# Design review: a minibinder against an archaeal Ig-like domain

## The starting complex

The starting design was a helical minibinder of 63 residues, modelled against an Ig-like domain-containing protein from an archaeon. The target sequence may represent a single domain of that protein.

Target: MAKGTWTCQIKSGGSWTADGTISRPNDSLPLPKVSTQNKVVLADGSFAFVTPSIKYRDEPLIFTWYFDDGTVKTKIEGYINSQNDVKLIDHNSREYVGRFTNISPTWLVGFSTDKYNIRASFEVMPLIA

Starting binder: SDEERKQLLKTTAEMLRPLVSDPAEVERIIARIDQNPARRKEVAELIQSNYSAQEILEILKAA

Predicted complex (target, then binder):
């Protein structure tokens, strides 16, 4: 019995439109809010600190699916190829807004039907306050 | 099939390796799964049901 599904929405005409579901990834990183200070070296050699807005992470989230029958693979490939802005709503109603930027499927030999182990990168867009 | 079994064990090991600091413990867990067809079926069902590596590890430790 599946642990659940994630709801997919795409941005179309400035609005979020339902675009079906994908199965819950077997592994994912949580998305914490991040407050950072960046030290910038000025032209005179002195320093300044810049505090960026706490709106998104600097690095992609990595989602992993195991033994996918091609359904998740095809959906994510579609999002990458069409350069969609995507909202993912997880099984706990947490939202991830961004874009899939990479997918690395591994086809598994020996199954009677196609099976893939999938690693996908999702770059989170800035949150609008 | 034998290839499905090998892929299951390989995938399970890859899932557990980041969570278990001792590589020998991962191999012992995999060996126990390989020796028990019912346990192999259970693990395969958990993976295909999108259980996380941590959840699967907890289930395997409880057994």
């Amino acid at each position: 019995m599946a642990k659940g599904t994630w709801t997919c929405q795409i941005k179309s005409g400035g609005s979020w439109t339902a675009d079906g579901t994908i199965s819950r990834p077997n592994d994912s990183l949580p998305l914490p809010k991040v407050s950072t200070q960046n030290k910038v070296v000025l032209a005179d050699g002195s320093f300044a600190f810049v505090t960026p807005s706490i709106k998104y992470r600097d690095e992609p989230l990595i989602f992993t699916w195991y033994f996918d029958d091609g359904t998740v693979k095809t959906k994510i490939e579609g999002y990458i190829n069409s350069q969609n802005d995507v909202k993912l709503i997880d099984h706990n109603s947490r939202e991830y807004v961004g874009r899939f930027t990479n997918i690395s499927p591994t086809w598994l030999v020996g199954f009677s039907t196609d099976k893939y182990n999938i690693r996908a990168s999702f770059e989170v867009m800035p949150l609008i306050a | 099939s034998d290839e499905e079994r090998k892929q299951l064990l390989k995938t399970t090991a890859e899932m557990l390796r980041p969570l278990v600091s001792d590589p020998a413990e991962v191999e012992r867990i995999i060996a126990r799964i390989d020796q028990n067809p019912a346990r192999r079926k259970e693990v395969a069902e958990l993976i295909q049901s999108n259980y996380s590596a941590q959840e699967i590890l907890e289930i395997l430790k409880a057994a």

All structures and binding outcomes here came from computation, and none was measured.

Binder helices 1 and 3 covered an aromatic patch formed by target Y66, F67 and F111, with binder T11 also hydrogen bonding to target N117. The binder's loop at positions 50 to 52 and its flanking helix ends met a more polar surface, comprising target K3, R24, N26 and D27. Each mutant was made from the best design so far, the incumbent, and compared with it.

## The binder loop and neighbouring helices

N50S+Y51W changed two loop residues. Binder N50 had rested against target R24 and hydrogen bonded to its backbone, while Y51 had lain against target K3 and made a backbone hydrogen bond to target N26. Relative to the incumbent, the pair was predicted to disfavor complex formation. Both replacements kept those contacts, and W51 added a bond to the backbone of target M1, so the contacts did not explain the loss.

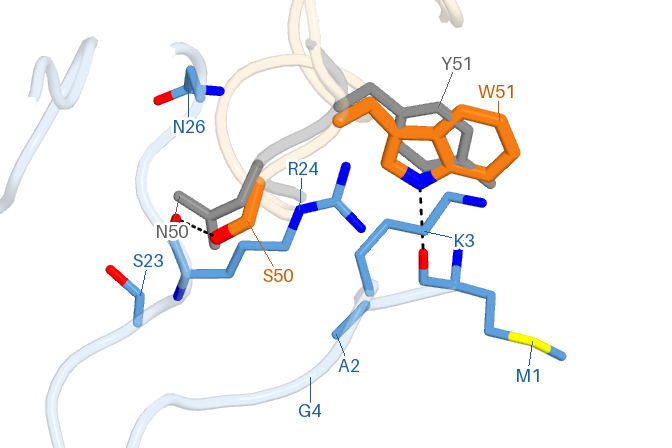
N50S+Y51W, with old side chains in gray, new ones in orange, and target M1, A2, K3, G4, S23, R24 and N26 in blue. Each close-up shows one of several predicted models, with close polar atoms joined by dashes; the description keeps to bonds found in a majority of the models.

E3D+Q7H+Y51E edited the same tyrosine along with binder E3, which had touched target G110, and Q7, which had touched target L108 and F111. With these swapped in, the design ended up a weaker predicted binder. D3 and H7 kept their packing, and new hydrogen bonds formed to target V109 and R24, but binder S1 lost its bond to target G110. E51 only grazed target M1 and N26, making the lost tyrosine contacts a plausible, though unisolated, cause.

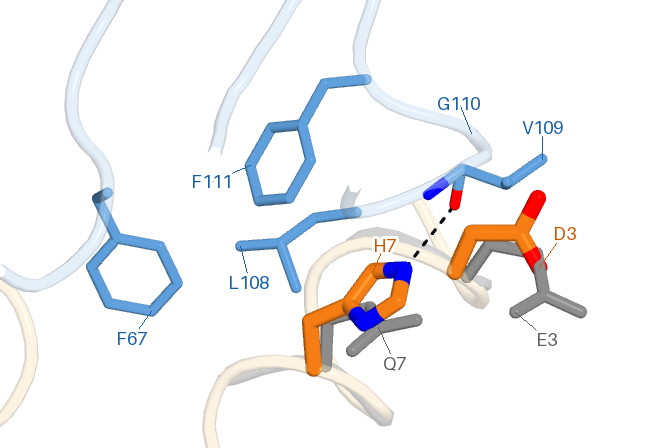
Q7H and E3D beside target F67, L108, V109, G110 and F111.

Y51W alone exchanged the ring beside target K3 for a larger one. In this mutant, the binder's modelled hold was about unchanged, and the incumbent stayed. Tryptophan preserved the contacts with target K3 and N26, while its added contacts with target M1 brought no evident benefit. By inference, N50S had been the liability in the first mutant, at least alongside tryptophan.

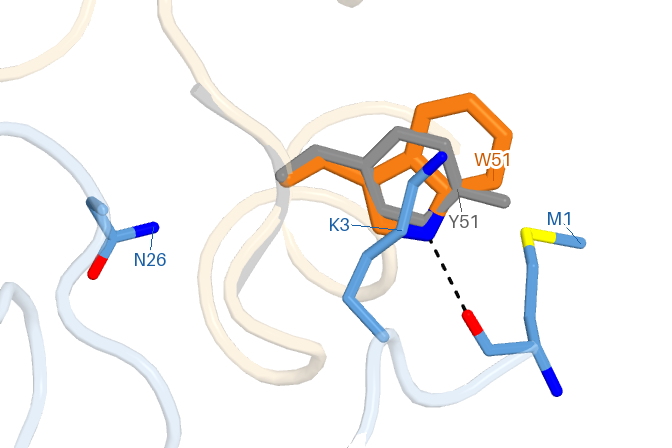
Y51W beside target M1, K3 and N26.

A53K lengthened a small helix 4 residue whose backbone had hydrogen bonded to target D27. Introduced into this binder, it was a large setback for predicted binding. The mutant could not be placed reliably on the target. Lysine might seem a natural partner for aspartate, but the site may have lacked room for it.

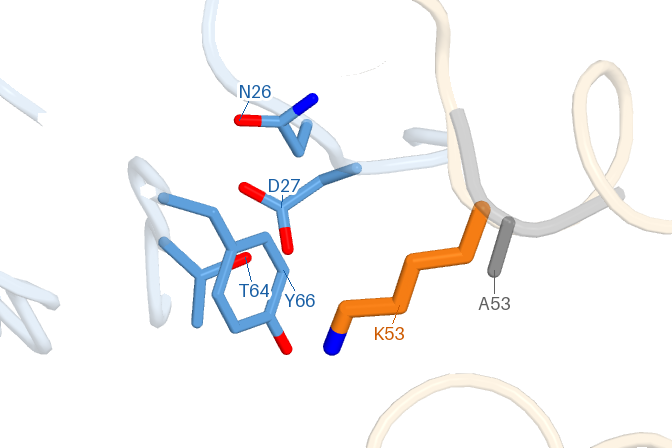
A53K with target N26, D27, T64 and Y66.

Y51M put a flexible side chain in place of the ring against target K3. The computed verdict was strongly unfavorable, and no dependable binding geometry emerged. Since tryptophan had been tolerated, a flat aromatic face against the lysine's carbon chain probably mattered more than hydrophobicity alone.

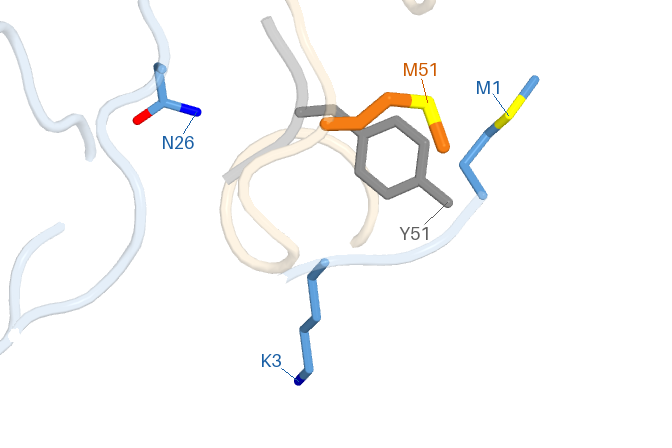
Y51M with target M1, K3 and N26.

Q7A+S52K+A53M altered the glutamine against target L108 and F111, a serine that had brushed target R24, N26 and D27, and the alanine bonded to D27. Compared with the incumbent, the set was predicted to disfavor complex formation heavily. Its contacts were uncertain. Bulk at binder position 53 was again a suspect, although either accompanying edit could have contributed.

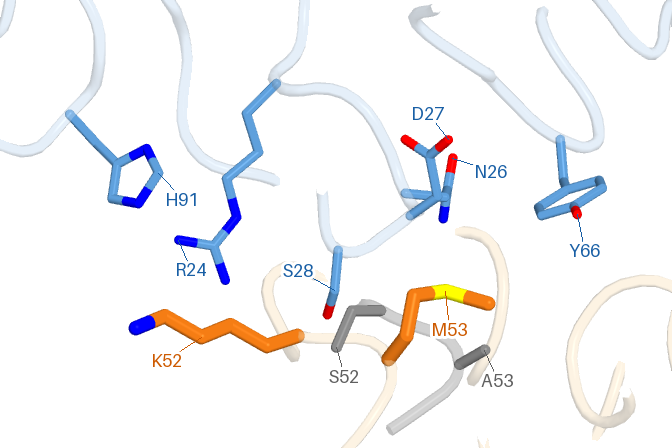
A53M and S52K with target R24, N26, D27, S28, Y66 and H91.

E4G+S52G+E55T replaced the glutamate against target F111, the lightly engaged loop serine, and the glutamate that had formed salt bridges with target K3 and R24. The swaps left a far weaker predicted binder, with no trustworthy placement. Lost charge pairing and the flexibility of two glycines were both reasonable explanations.

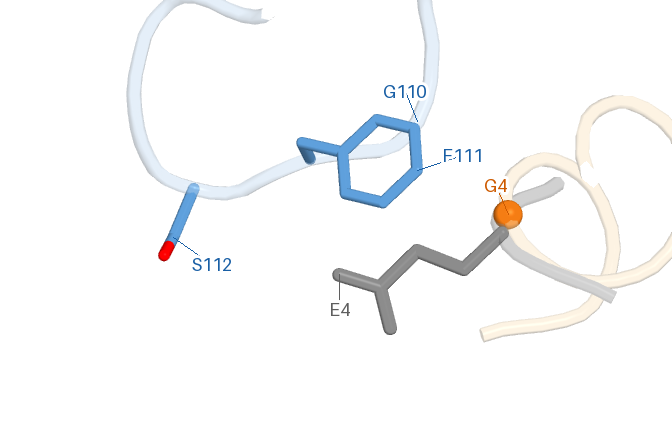
E4G with target G110, F111 and S112.

N50W+E55D enlarged the residue bonded to the backbone of target R24 and shortened the acid paired with target K3 and R24. In this mutant, the computed hold was much weaker, and the arrangement of the complex was unresolved. Tryptophan may have crowded the loop, or aspartate may have fallen short of its partners.

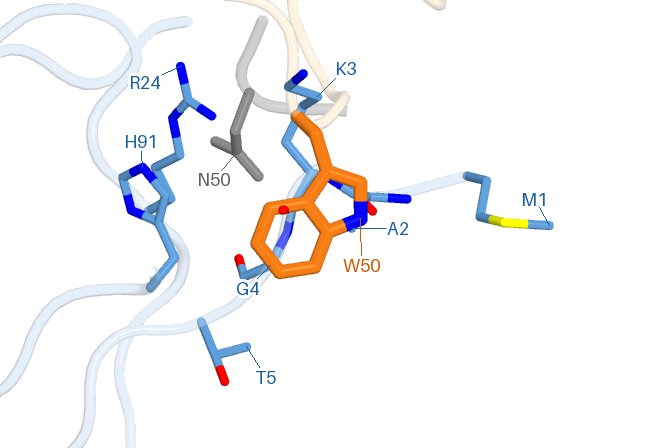
N50W laid onto the earlier design's pose, with target M1, A2, K3, G4, T5, R24 and H91.

E4I+Y51Q changed the side chains lying against target F111 and K3, respectively. Together they were a severe setback for modelled binding. No reliable contacts could be read. The result fitted a need for an aromatic residue at binder position 51, without clearing E4I.

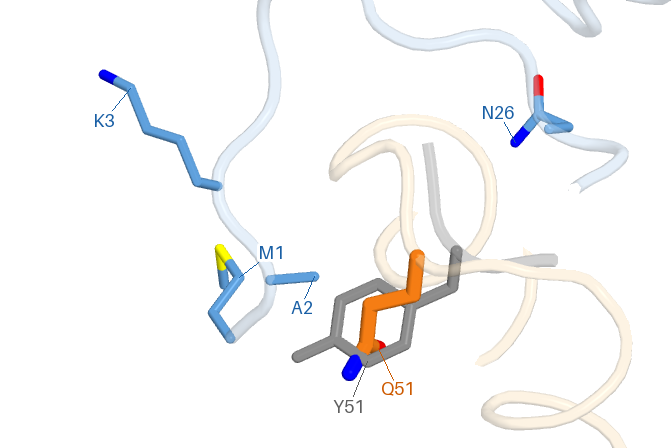
Y51Q with target M1, A2, K3 and N26.

## Around target R24, D27 and Y66

A53S added a hydroxyl to the alanine that had bonded to target D27 through its backbone. The predicted verdict was favorable, and this mutant became the incumbent. Serine kept that bond and added a side-chain hydrogen bond to the same aspartate, although binder S1 lost its bond to target G110. A small donor apparently suited a space that lysine had not.

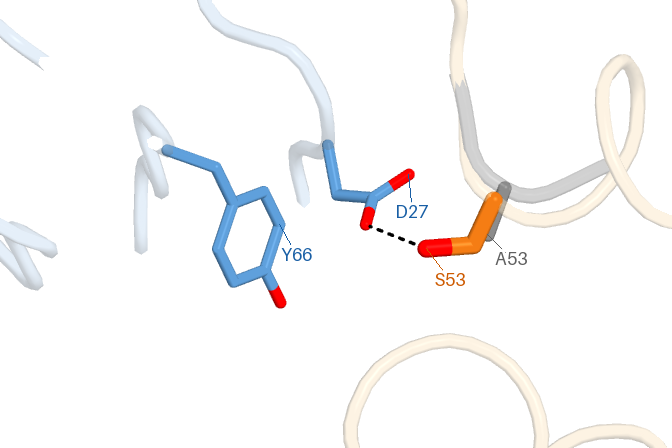
A53S beside target D27 and Y66.

N50D placed a charge on the residue that had leaned on target R24 and bonded to its backbone. Relative to the new incumbent, it seemed to disfavor the modelled complex greatly. D50 instead contacted target K3 and the backbone of G4, while binder Y51 lost its bond to target N26 and binder E55 its salt bridge to target R24. Aspartate lacks asparagine's amide donor, which probably helped hold the whole loop in register.

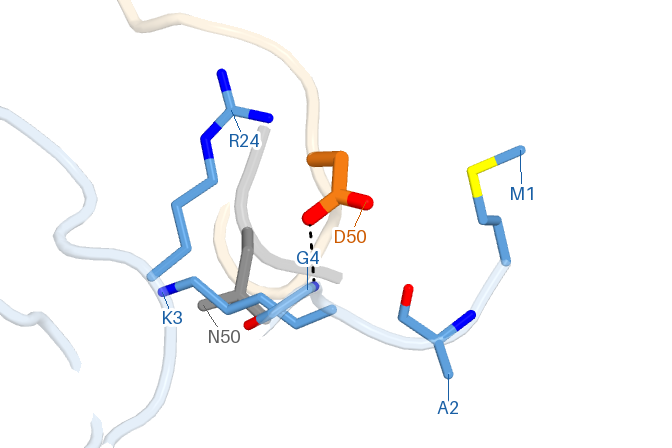
N50D, with the old binder laid onto the new pose, beside target M1, A2, K3, G4 and R24.

M15A+S52T trimmed the methionine against target Y66 and added a branch to the serine skimming target R24, N26 and D27. With both swapped in, the binder ended up much weaker in prediction and could not be positioned with confidence. Lost cover over the tyrosine or strain in the loop could have been responsible.

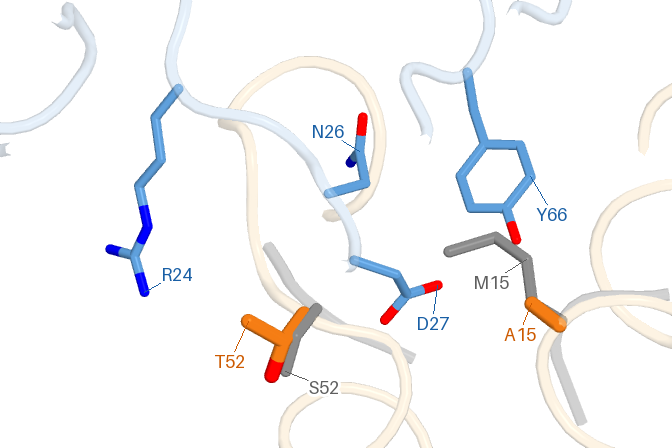
S52T and M15A with target R24, N26, D27 and Y66.

T11D+S53Q+E55L replaced the threonine contacting target Y66, F67 and N117, the serine bonded to target D27, and the glutamate then paired with target R24. This mutant's expected hold was far weaker, and its binding mode was uncertain. Each edit had a plausible cost: a charge against aromatic rings, a longer chain at position 53, and a missing salt bridge.

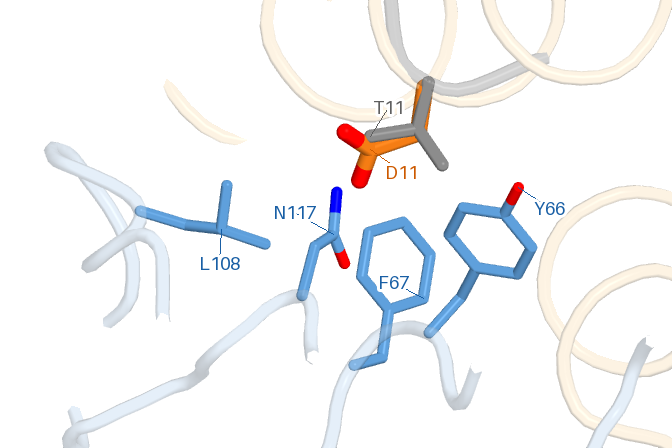
T11D laid onto the earlier design's pose, with target Y66, F67, L108 and N117.

## The aromatic patch and its rim

L8I+Q48E+S49E changed two residues that had touched target F67 and a serine with no steady target contact. Introduced together, they were an improvement for predicted binding, and all three were carried forward. Binder I8 still met target F67, E48 formed a salt bridge with target K115, and E49 lay against target M1 and bonded to its backbone. Hydrogen bonds also appeared from binder S1 to target G110 and from binder N50 to target N26. The new charge pair was an attractive explanation, but no edit was tested alone.

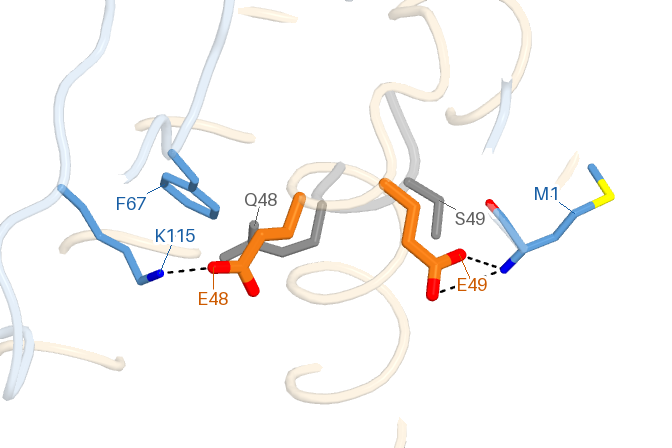
S49E and Q48E beside target M1, F67 and K115.

I8G removed the newly installed side chain against target F67. The computed verdict was unfavorable. Glycine scarcely reached the ring, binder Q7 lost its contacts with target L108 and V109, and binder N50 lost its bond to target N26. A hydrophobic side chain here probably helped seat helix 1, which glycine may also have loosened.

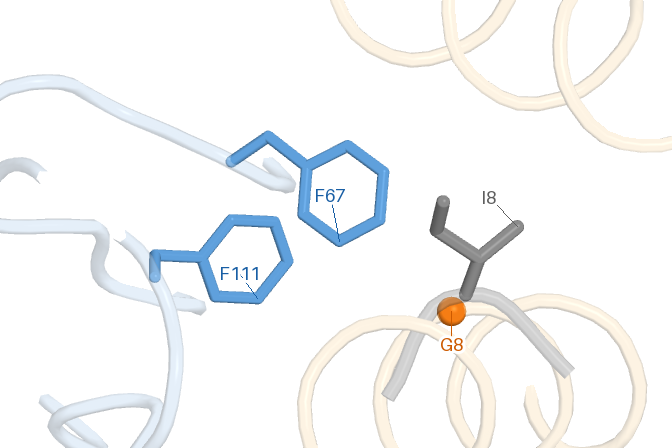
I8G beside target F67 and F111.

I47L+E48S+S53L edited the isoleucine that had covered target Y66 and F67 and bonded through its backbone to target N26, plus the partners of target K115 and D27. Against the incumbent, the combination was predicted to disfavor complex formation sharply. It yielded no credible docked structure. Leucine at binder position 53 fitted the earlier trouble with larger residues, but altered packing and the removed charge were also candidates.

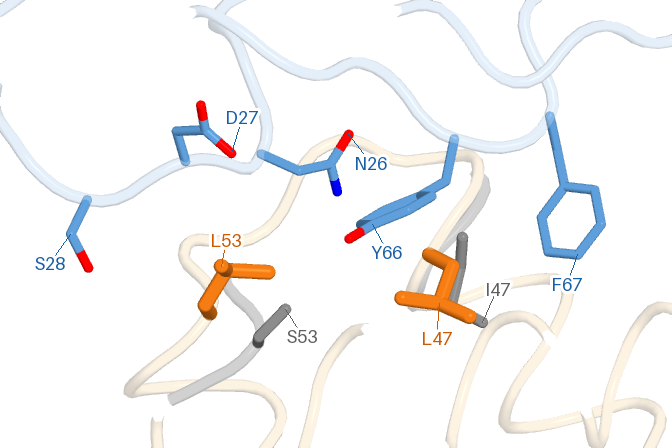
I47L and S53L with target N26, D27, S28, Y66 and F67.

E3M+A44F replaced a glutamate lying along target V109 and G110 and an alanine in marginal contact with target F67. With these swapped in, the design ended up a stronger predicted binder and became the incumbent. M3 kept the same neighbours, while F44 reached both target F67 and F111. Binder I8 lost contact with target F67, and binder N50 lost its bond to target N26. Fuller coverage of the aromatic patch was a likely reason for the gain, though the two edits were not separated.

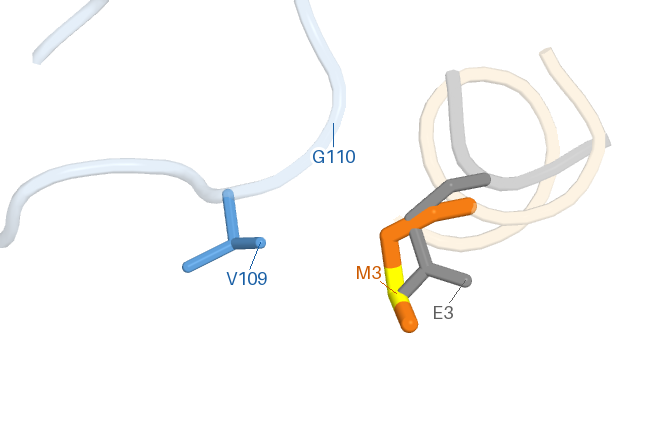
E3M beside target V109 and G110.

## The whole interface

The best design overall carried E3M+L8I+A44F+Q48E+S49E+A53S. Its predicted binding was far better than that of the starting design, and its interface was modelled with confidence.

Final binder: SDMERKQILKTTAEMLRPLVSDPAEVERIIARIDQNPARRKEVFELIEENYSSQEILEILKAA

In this complex, binder I8 rested against target F111, and binder E48 touched target F67 while pairing with K115. Binder E49 lay against target A2 and shared a backbone-to-backbone hydrogen bond with target K3.

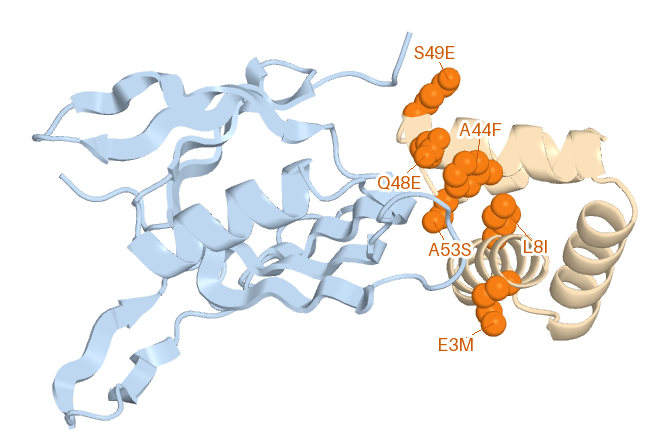
The final complex, with the target in pale blue, the binder in pale orange, and side chains that differ from the start as orange spheres.

## What the target wants from a binder

The predictions favored hydrophobic cover over target Y66, F67 and F111, supplied by binder I8, T11, M15, F44 and I47. At the edges, the best design placed glutamates opposite positive charges: binder E48 with target K115, and binder E55 with target K3 and R24. Apart from position 8, these sites were edited only in combinations, so their individual requirements remained tentative.

The clearest preferences lay on the polar side. The predictions favored asparagine at binder position 50 for the backbone of target R24, tyrosine or tryptophan at 51 against target K3, and serine at 53 as a small donor to target D27. They argued against aspartate at 50, nonaromatic residues at 51, long side chains at 53 and glycine at 8. Every mutant that changed binder S52 or E55 also fared far worse in prediction, always alongside other edits, so keeping both was the cautious choice.